Side-chain changes in a minibinder against a lipocalin-like protein

The target is a lipocalin-like protein from Actinomycetes.

Target sequence: MAEEHPPAAQAAEDPLLNAAPSPAPLVGTWAATGEVLGEDGGVVGAVTGTDAYRWLGPTVVHEVDVVVGGRRTQALEVVEPYDAARGAFPTRAYDDAGGVDVSTAAVDADGVWTFRARGARATLEVAPDGATMRALWVRETPAGDVPWMRLRWTRTG

Starting minibinder sequence: MPLRAYLIVAITLKFLKKYGLADDEAVFAILHTIFEPTPTNQLRGKKDEFYEKAKADPSISDKAVELGLKVFDDLVEAMEEYAAQ

Backbone model:
Amino acid sequence: MAEEHPPAAQAAEDPLLNAAPSPAPLVGTWAATGEVLGEDGGVVGAVTGTDAYRWLGPTVVHEVDVVVGGRRTQALEVVEPYDAARGAFPTRAYDDAGGVDVSTAAVDADGVWTFRARGARATLEVAPDGATMRALWVRETPAGDVPWMRLRWTRTG
Amino acid sequence: MPLRAYLIVAITLKFLKKYGLADDEAVFAILHTIFEPTPTNQLRGKKDEFYEKAKADPSISDKAVELGLKVFDDLVEAMEEYAAQ
Repeated sequence: MAEEHPPAAQAAEDPLLNAAPSPAPLVGTWAATGEVLGEDGGVVGAVTGTDAYRWLGPTVVHEVDVVVGGRRTQALEVVEPYDAARGAFPTRAYDDAGGVDVSTAAVDADGVWTFRARGARATLEVAPDGATMRALWVRETPAGDVPWMRLRWTRTG
Repeated sequence: MPLRAYLIVAITLKFLKKYGLADDEAVFAILHTIFEPTPTNQLRGKKDEFYEKAKADPSISDKAVELGLKVFDDLVEAMEEYAAQ
């Protein structure tokens, strides 16, 4: 009489576990526009240029070519595969002056992205049709968030 | 995101405004040329370079050179505070 054979089958794969967050909504090419903001929220400079996100296997490579306040800035950003322990995609950006910015990118169930760097944070939303996205960057201070940059993108590919 | 490059522009514009130099494109250009490629821990050593470049630029008045040195000091402090976070 052997009533208990194998342990109960493992729970079926949870759809939430199989639907791990993906950077796919960002992938493509984008025309960028935006504003550099003063502490009072007023516009003090402009941003224009291009952003391109492409797959490199499980990694996304993001190429930045923008003019910020009249100065061209180019950068390469790597969005590493999702790190479940951190709940985020680790990112590293390398700019044209040899600088390195280390950040994380997270996305919630509503599709809202949060980018976090040392002393700075942004929310980013991709429109439902995937044709536009927008972000607000703030600097984090002990007295509260200070506006920094407001950015908008229109998909070009 | 190239956050350092964006930060340099934002705080340069902020501190130029603080000292009444908001429209001084020449002072902005010199500051940006020094700050962008220079690692933050080396910025304090670049103040003489700013002075020499600003003094040599005929579009920059003696008063603007004096004020630009104050902008330079504020910028270095702000960049160091950002890097320490």

All structures here are generated by modelling, and all effects on binding are predicted from those structures rather than measured.

The first candidate carries the binder change p.Leu3Asn and shows a large predicted loss. In the starting design, Leu3 sits in the N-terminal loop, resting against target Trp137 and Trp148 while its backbone hydrogen-bonds to target Asp101. With asparagine, the binder cannot be placed reliably on the target. A small polar amide is probably a poor substitute for leucine beside aromatic rings. The starting design remains the parent sequence, the best so far and the basis for further changes.

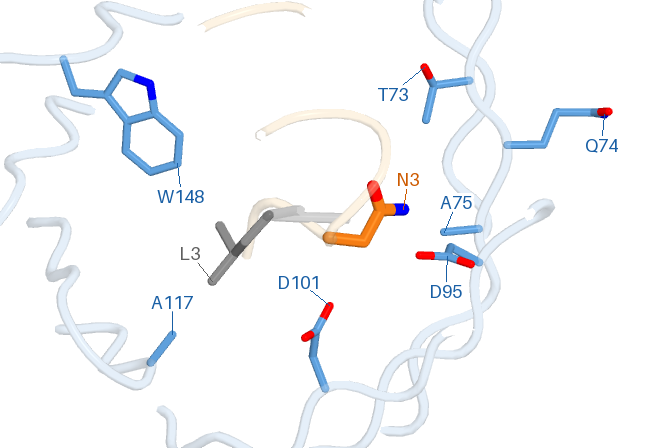
Binder p.Leu3Asn near target Asp101 and Trp148, with the old side chain gray, the new one orange and target residues blue. Each close-up shows one of several predicted models, with close polar atoms joined by dashes; the discussion ignores those that don't recur across predictions.

The combination p.Leu3Asn + p.Leu7Ala is predicted to bind far worse than the parent sequence. It also shortens binder Leu7, which lies against target Trp148 from helix 1. Again no dependable bound arrangement emerges. Since asparagine alone has that effect, the cost of alanine cannot be judged.

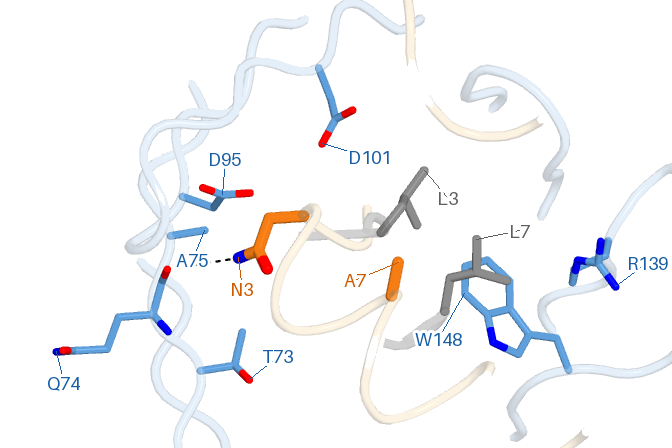
Binder p.Leu3Asn + p.Leu7Ala with target Asp101, Arg139 and Trp148.

With p.His32Val, in helix 2, computed binding goes up sharply. Both histidine and valine contact target Arg71. Elsewhere, binder Tyr6 replaces binder Ala5 against target Thr73, and binder Glu36 no longer sits close to the like charge of target Asp96. The compact valine may let the helices settle more comfortably, relieving that repulsion. This candidate becomes the parent sequence.

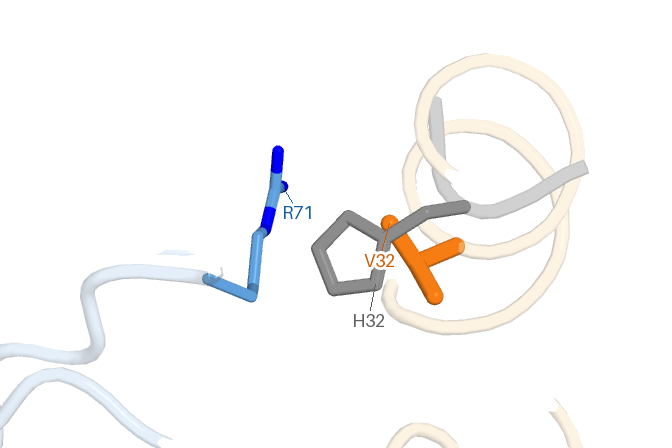
Binder p.His32Val beside target Arg71.

Next, p.Leu13His + p.Thr33Asp gives a predicted gain. In helix 1, histidine keeps leucine's contact with target Val44; in helix 2, aspartate only grazes target Arg71, as threonine does. The binder shifts, however. Its Met1 gains a backbone hydrogen bond to target Ser103, and its Pro2 and Leu3 settle against target Ala93 and Asp101, respectively. Some contacts go, including a backbone hydrogen bond from binder Arg4 to target Asp101. The new seating may explain the gain, but neither change can be credited alone. Both are carried forward.

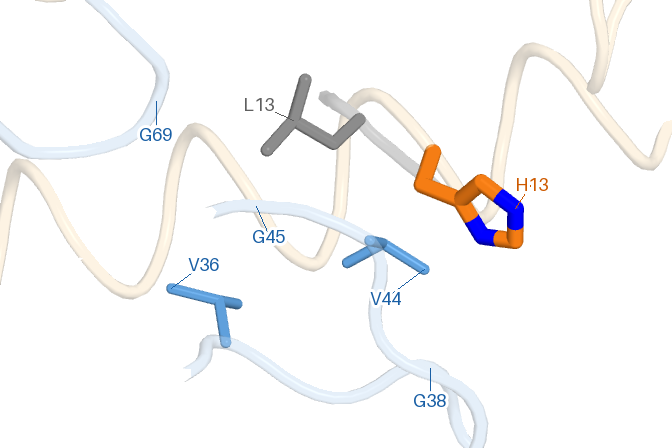
Binder p.Leu13His with target Val36, Val44 and Gly45.

The candidate p.Leu3Glu is a much poorer predicted binder. Glutamate keeps the backbone hydrogen bond to target Asp101 and the contact with target Trp148, but loses target Trp137 and brings a negative charge close to Asp101. Lost hydrophobic contact and charge repulsion probably act together, and leucine stays.

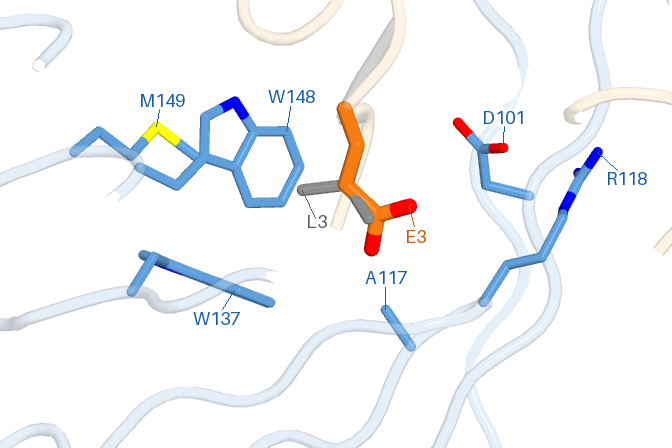
Binder p.Leu3Glu among target Asp101, Trp137 and Trp148.

With p.Phe28Arg, computed binding is essentially unchanged. The helix 2 phenylalanine only brushes target Val44 and Gly69, and arginine finds no lasting partner. A position so peripheral appears to tolerate very different chemistry. The change is not kept.

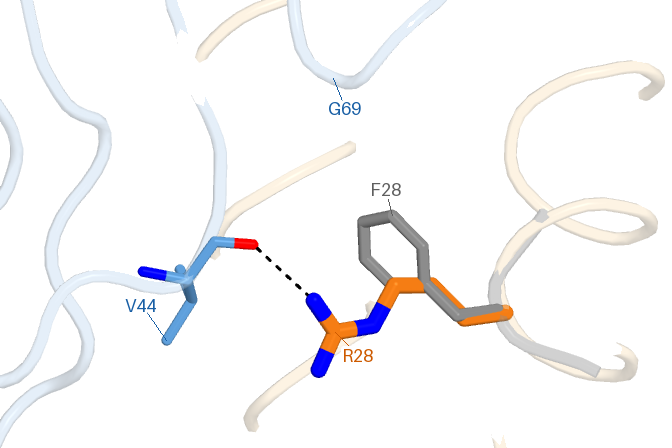
Binder p.Phe28Arg near target Val44 and Gly69.

Pairing p.His13Phe + p.Glu36Lys brings a large predicted loss. Phenylalanine still meets target Val44. In helix 2, Glu36 lies against target Arg71, whereas lysine reaches target Thr73, hydrogen-bonds to the backbone of target Arg72 and forms a salt bridge with target Asp96. These look favorable, but the binder's N-terminal loop loses its links to target Ser103 and Ala93. New polar contacts may not repay disturbed seating elsewhere, although the two changes cannot be separated. Neither is retained.

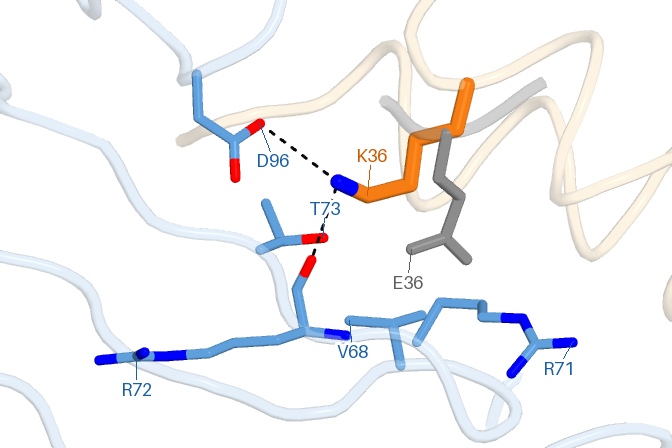
Binder p.Glu36Lys with target Arg71, Arg72, Thr73 and Asp96.

With p.Tyr6Val, in helix 1, computed binding goes down. Tyrosine spans target Val47, Val68, Trp148 and Met149, and shares a backbone hydrogen bond with Trp148. Valine keeps much of this hydrophobic patch and adds target Val36, but gives up Val47 and the hydrogen bond. Binder Met1 also loses its backbone bonds to target Glu77 and Ser103. Tyrosine stays, its reach and hydrogen bonding apparently worth more than hydrophobicity alone.

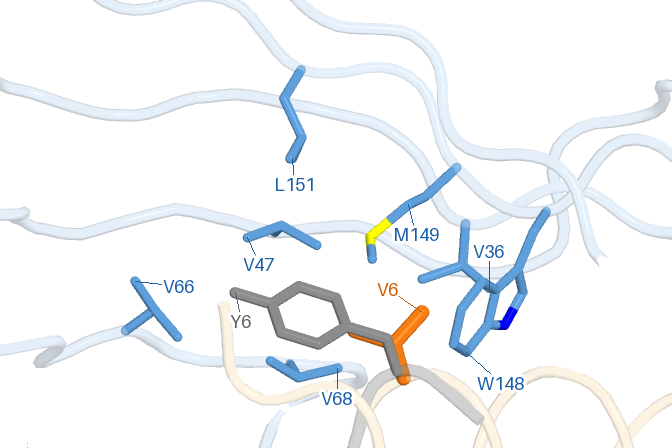
Binder p.Tyr6Val among target Val36, Val47, Val68, Trp148 and Met149.

The candidate p.Pro2Asn + p.Leu7Glu is predicted to bind worse. The loop proline nestles against target Val64, Ala75 and Ala93; asparagine keeps only Ala75 and adds a hydrogen bond to target Thr73. Glutamate trades leucine's nonpolar contact with target Trp148 for a hydrogen bond to it and a salt bridge with target Arg139. Polar groups must shed water to make such bonds, which may leave them less useful here than hydrophobic contact. Either change could be responsible, and both are dropped.

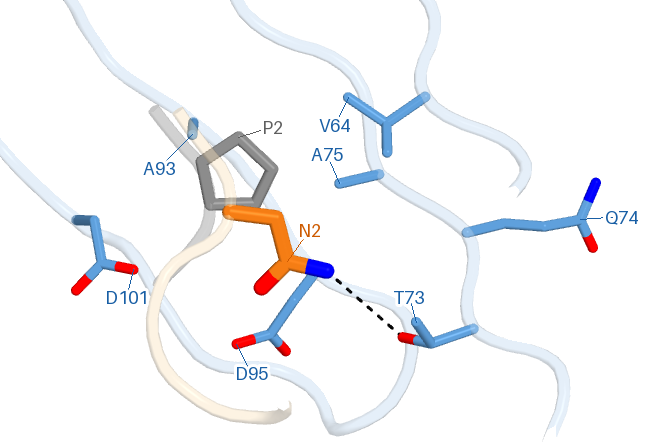
Binder p.Pro2Asn with target Val64, Thr73, Ala75 and Ala93.

For p.Leu7Gly + p.Val32Ala, computed binding goes down steeply. Glycine scarcely reaches target Trp148, which leucine covers, and may also loosen helix 1. Alanine rests against target Arg71, which valine only skims in the current parent sequence. Losing leucine seems the likelier cause, though this pair does not isolate it. The parent sequence stands.

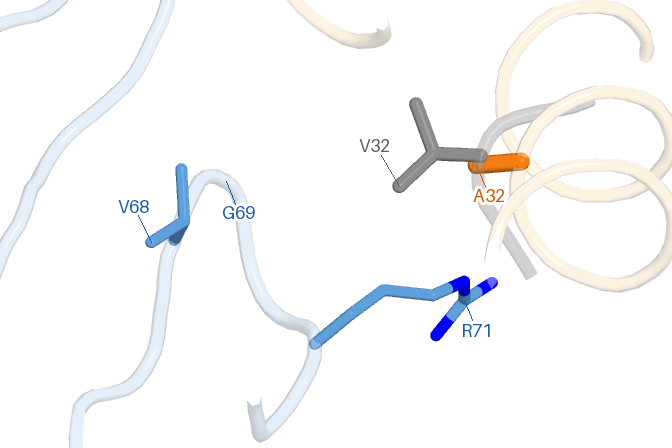
Binder p.Val32Ala beside target Val68, Gly69 and Arg71.

Introducing p.Ala10Phe + p.Val32Phe yields a poorer predicted binder. Both original side chains make only glancing contact. Binder Phe10, in helix 1, spreads across target residues including Leu37, Glu39, Arg139 and Trp148, while binder Phe32 presses against target Val68, Gly69 and Arg71. Yet binder Ala5 and Val9 both lose target Val68. The added bulk may prop helix 1 away from that surface, and the pair is set aside.

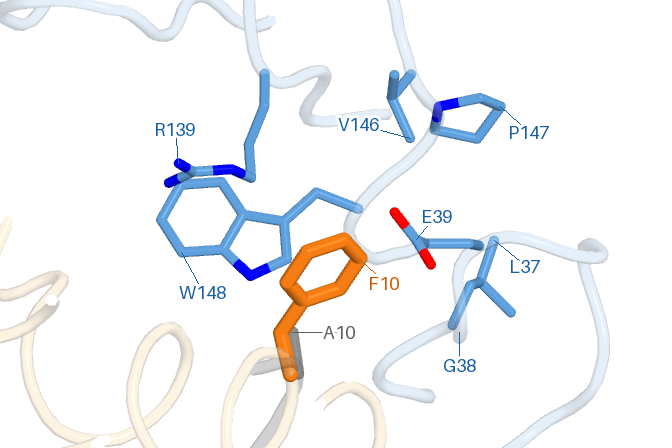
Binder p.Ala10Phe with target Leu37, Glu39, Arg139 and Trp148.

The change p.Asp33Ser leaves predicted binding about level. Both residues sit at the very edge of contact with target Arg71, suggesting that the negative charge contributes little in this parent sequence. Aspartate remains.

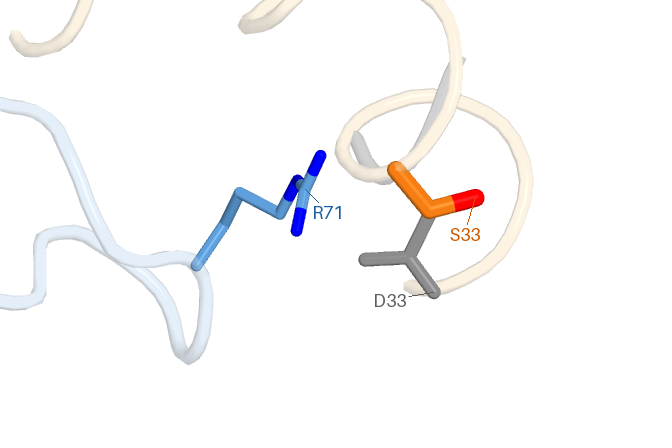
Binder p.Asp33Ser near target Arg71.

With p.Leu3Pro, the design is predicted to bind far worse. Proline lies against target Val64 and Ala75, the former partners of binder Pro2, which moves over to target Trp137, Trp148 and Met149. The backbone hydrogen bond from position 3 to target Asp101 disappears. Proline's constrained ring and lack of an amide hydrogen plausibly force this rearrangement, so nonpolar character alone seems insufficient here. Leucine is retained.

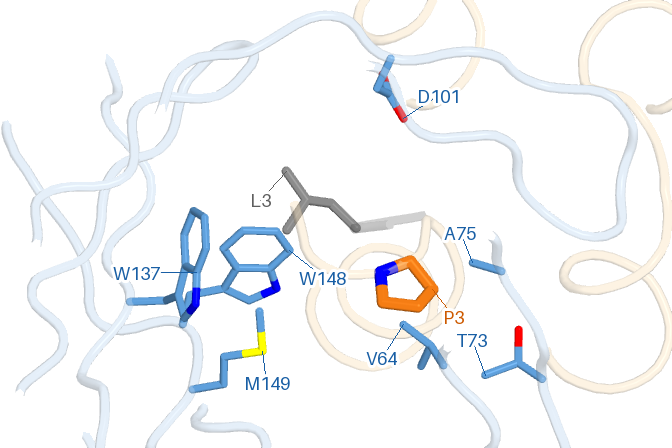
Binder p.Leu3Pro among target Val64, Ala75, Asp101, Trp137 and Trp148.

The pair p.Val9Phe + p.Glu81Asp produces a large predicted loss. In helix 1, Val9 fits among target Val36, Val44 and Val68; phenylalanine keeps these and adds target Gly45 and Gly69. Meanwhile, binder Met1, Ala5 and Pro39 lose target Ser103, Val68 and Ala97, respectively. In helix 4, aspartate gives up glutamate's faint contact with target Arg118. An oversized ring displacing the binder is a reasonable reading, but a role for position 81 cannot be excluded. Neither change is kept.

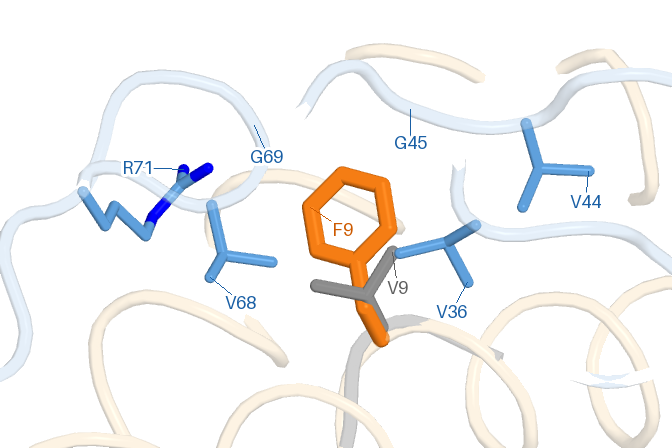
Binder p.Val9Phe with target Val36, Val44, Gly45, Val68 and Gly69.

The candidate p.Glu36Ile + p.Pro37Gly, in helix 2, is a better predicted binder. Isoleucine maintains glutamate's contact with target Arg71, while glycine largely gives up proline's. Binder Asp33 now lies against that arginine, binder Arg4 regains its backbone hydrogen bond to target Asp101, and binder Val9 exchanges target Val44 for Gly69. Isoleucine may suit the aliphatic stem of arginine, and glycine may let the backbone relax, but their contributions are unresolved. Both are carried forward.

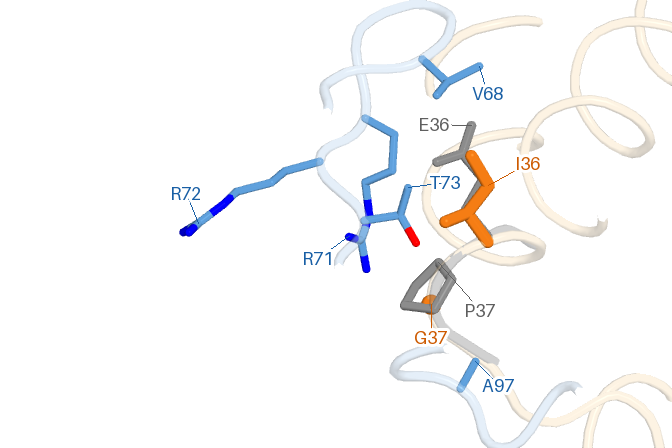
Binder p.Glu36Ile + p.Pro37Gly with target Arg71, Thr73 and Ala97.

The best design overall is therefore p.Leu13His + p.His32Val + p.Thr33Asp + p.Glu36Ile + p.Pro37Gly. It is predicted to bind far better than the start, with a confidently modelled interface.

Final sequence: MPLRAYLIVAITHKFLKKYGLADDEAVFAILVDIFIGTPTNQLRGKKDEFYEKAKADPSISDKAVELGLKVFDDLVEAMEEYAAQ

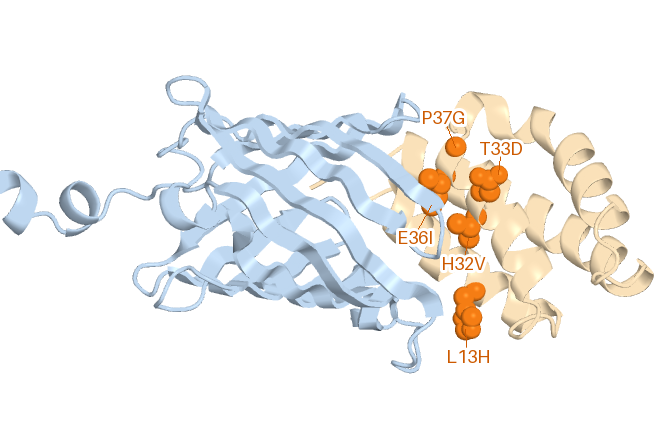
The whole final complex, with the target pale blue, the binder pale orange and side chains that differ from the start as orange spheres.

Against this target, the predictions favor a binder anchored by its N-terminal loop and helix 1. Binder Leu3 and Leu7 supply aliphatic surface for target Trp148, with Leu3 also reaching target Trp137. Binder Pro2 fits small nonpolar residues, Tyr6 offers a long aromatic side chain, and compact Val9 sits against the target's valines. Backbone hydrogen bonds tie the loop to target Glu77, Asp101 and Ser103. Further along helix 1, Lys14 and Lys17 form salt bridges with target Glu39 and Asp40, though no candidate tests their value.

Around target Arg71, the favored helix 2 combines Val32, Asp33, Ile36 and Gly37, accompanied by His13 in helix 1. Only valine's benefit is shown in isolation, and binder positions 28 and 33 tolerate the alternatives tried. The predictions disfavor polar residues or proline at binder position 3 and shortening Tyr6 to valine. With less certainty, because the changes come in pairs, they also disfavor replacing Pro2 or Leu7 and adding phenylalanine at positions 9, 10, 13 or 32. Extra contacts and salt bridges appear to offer little when they unsettle the existing hydrophobic fit.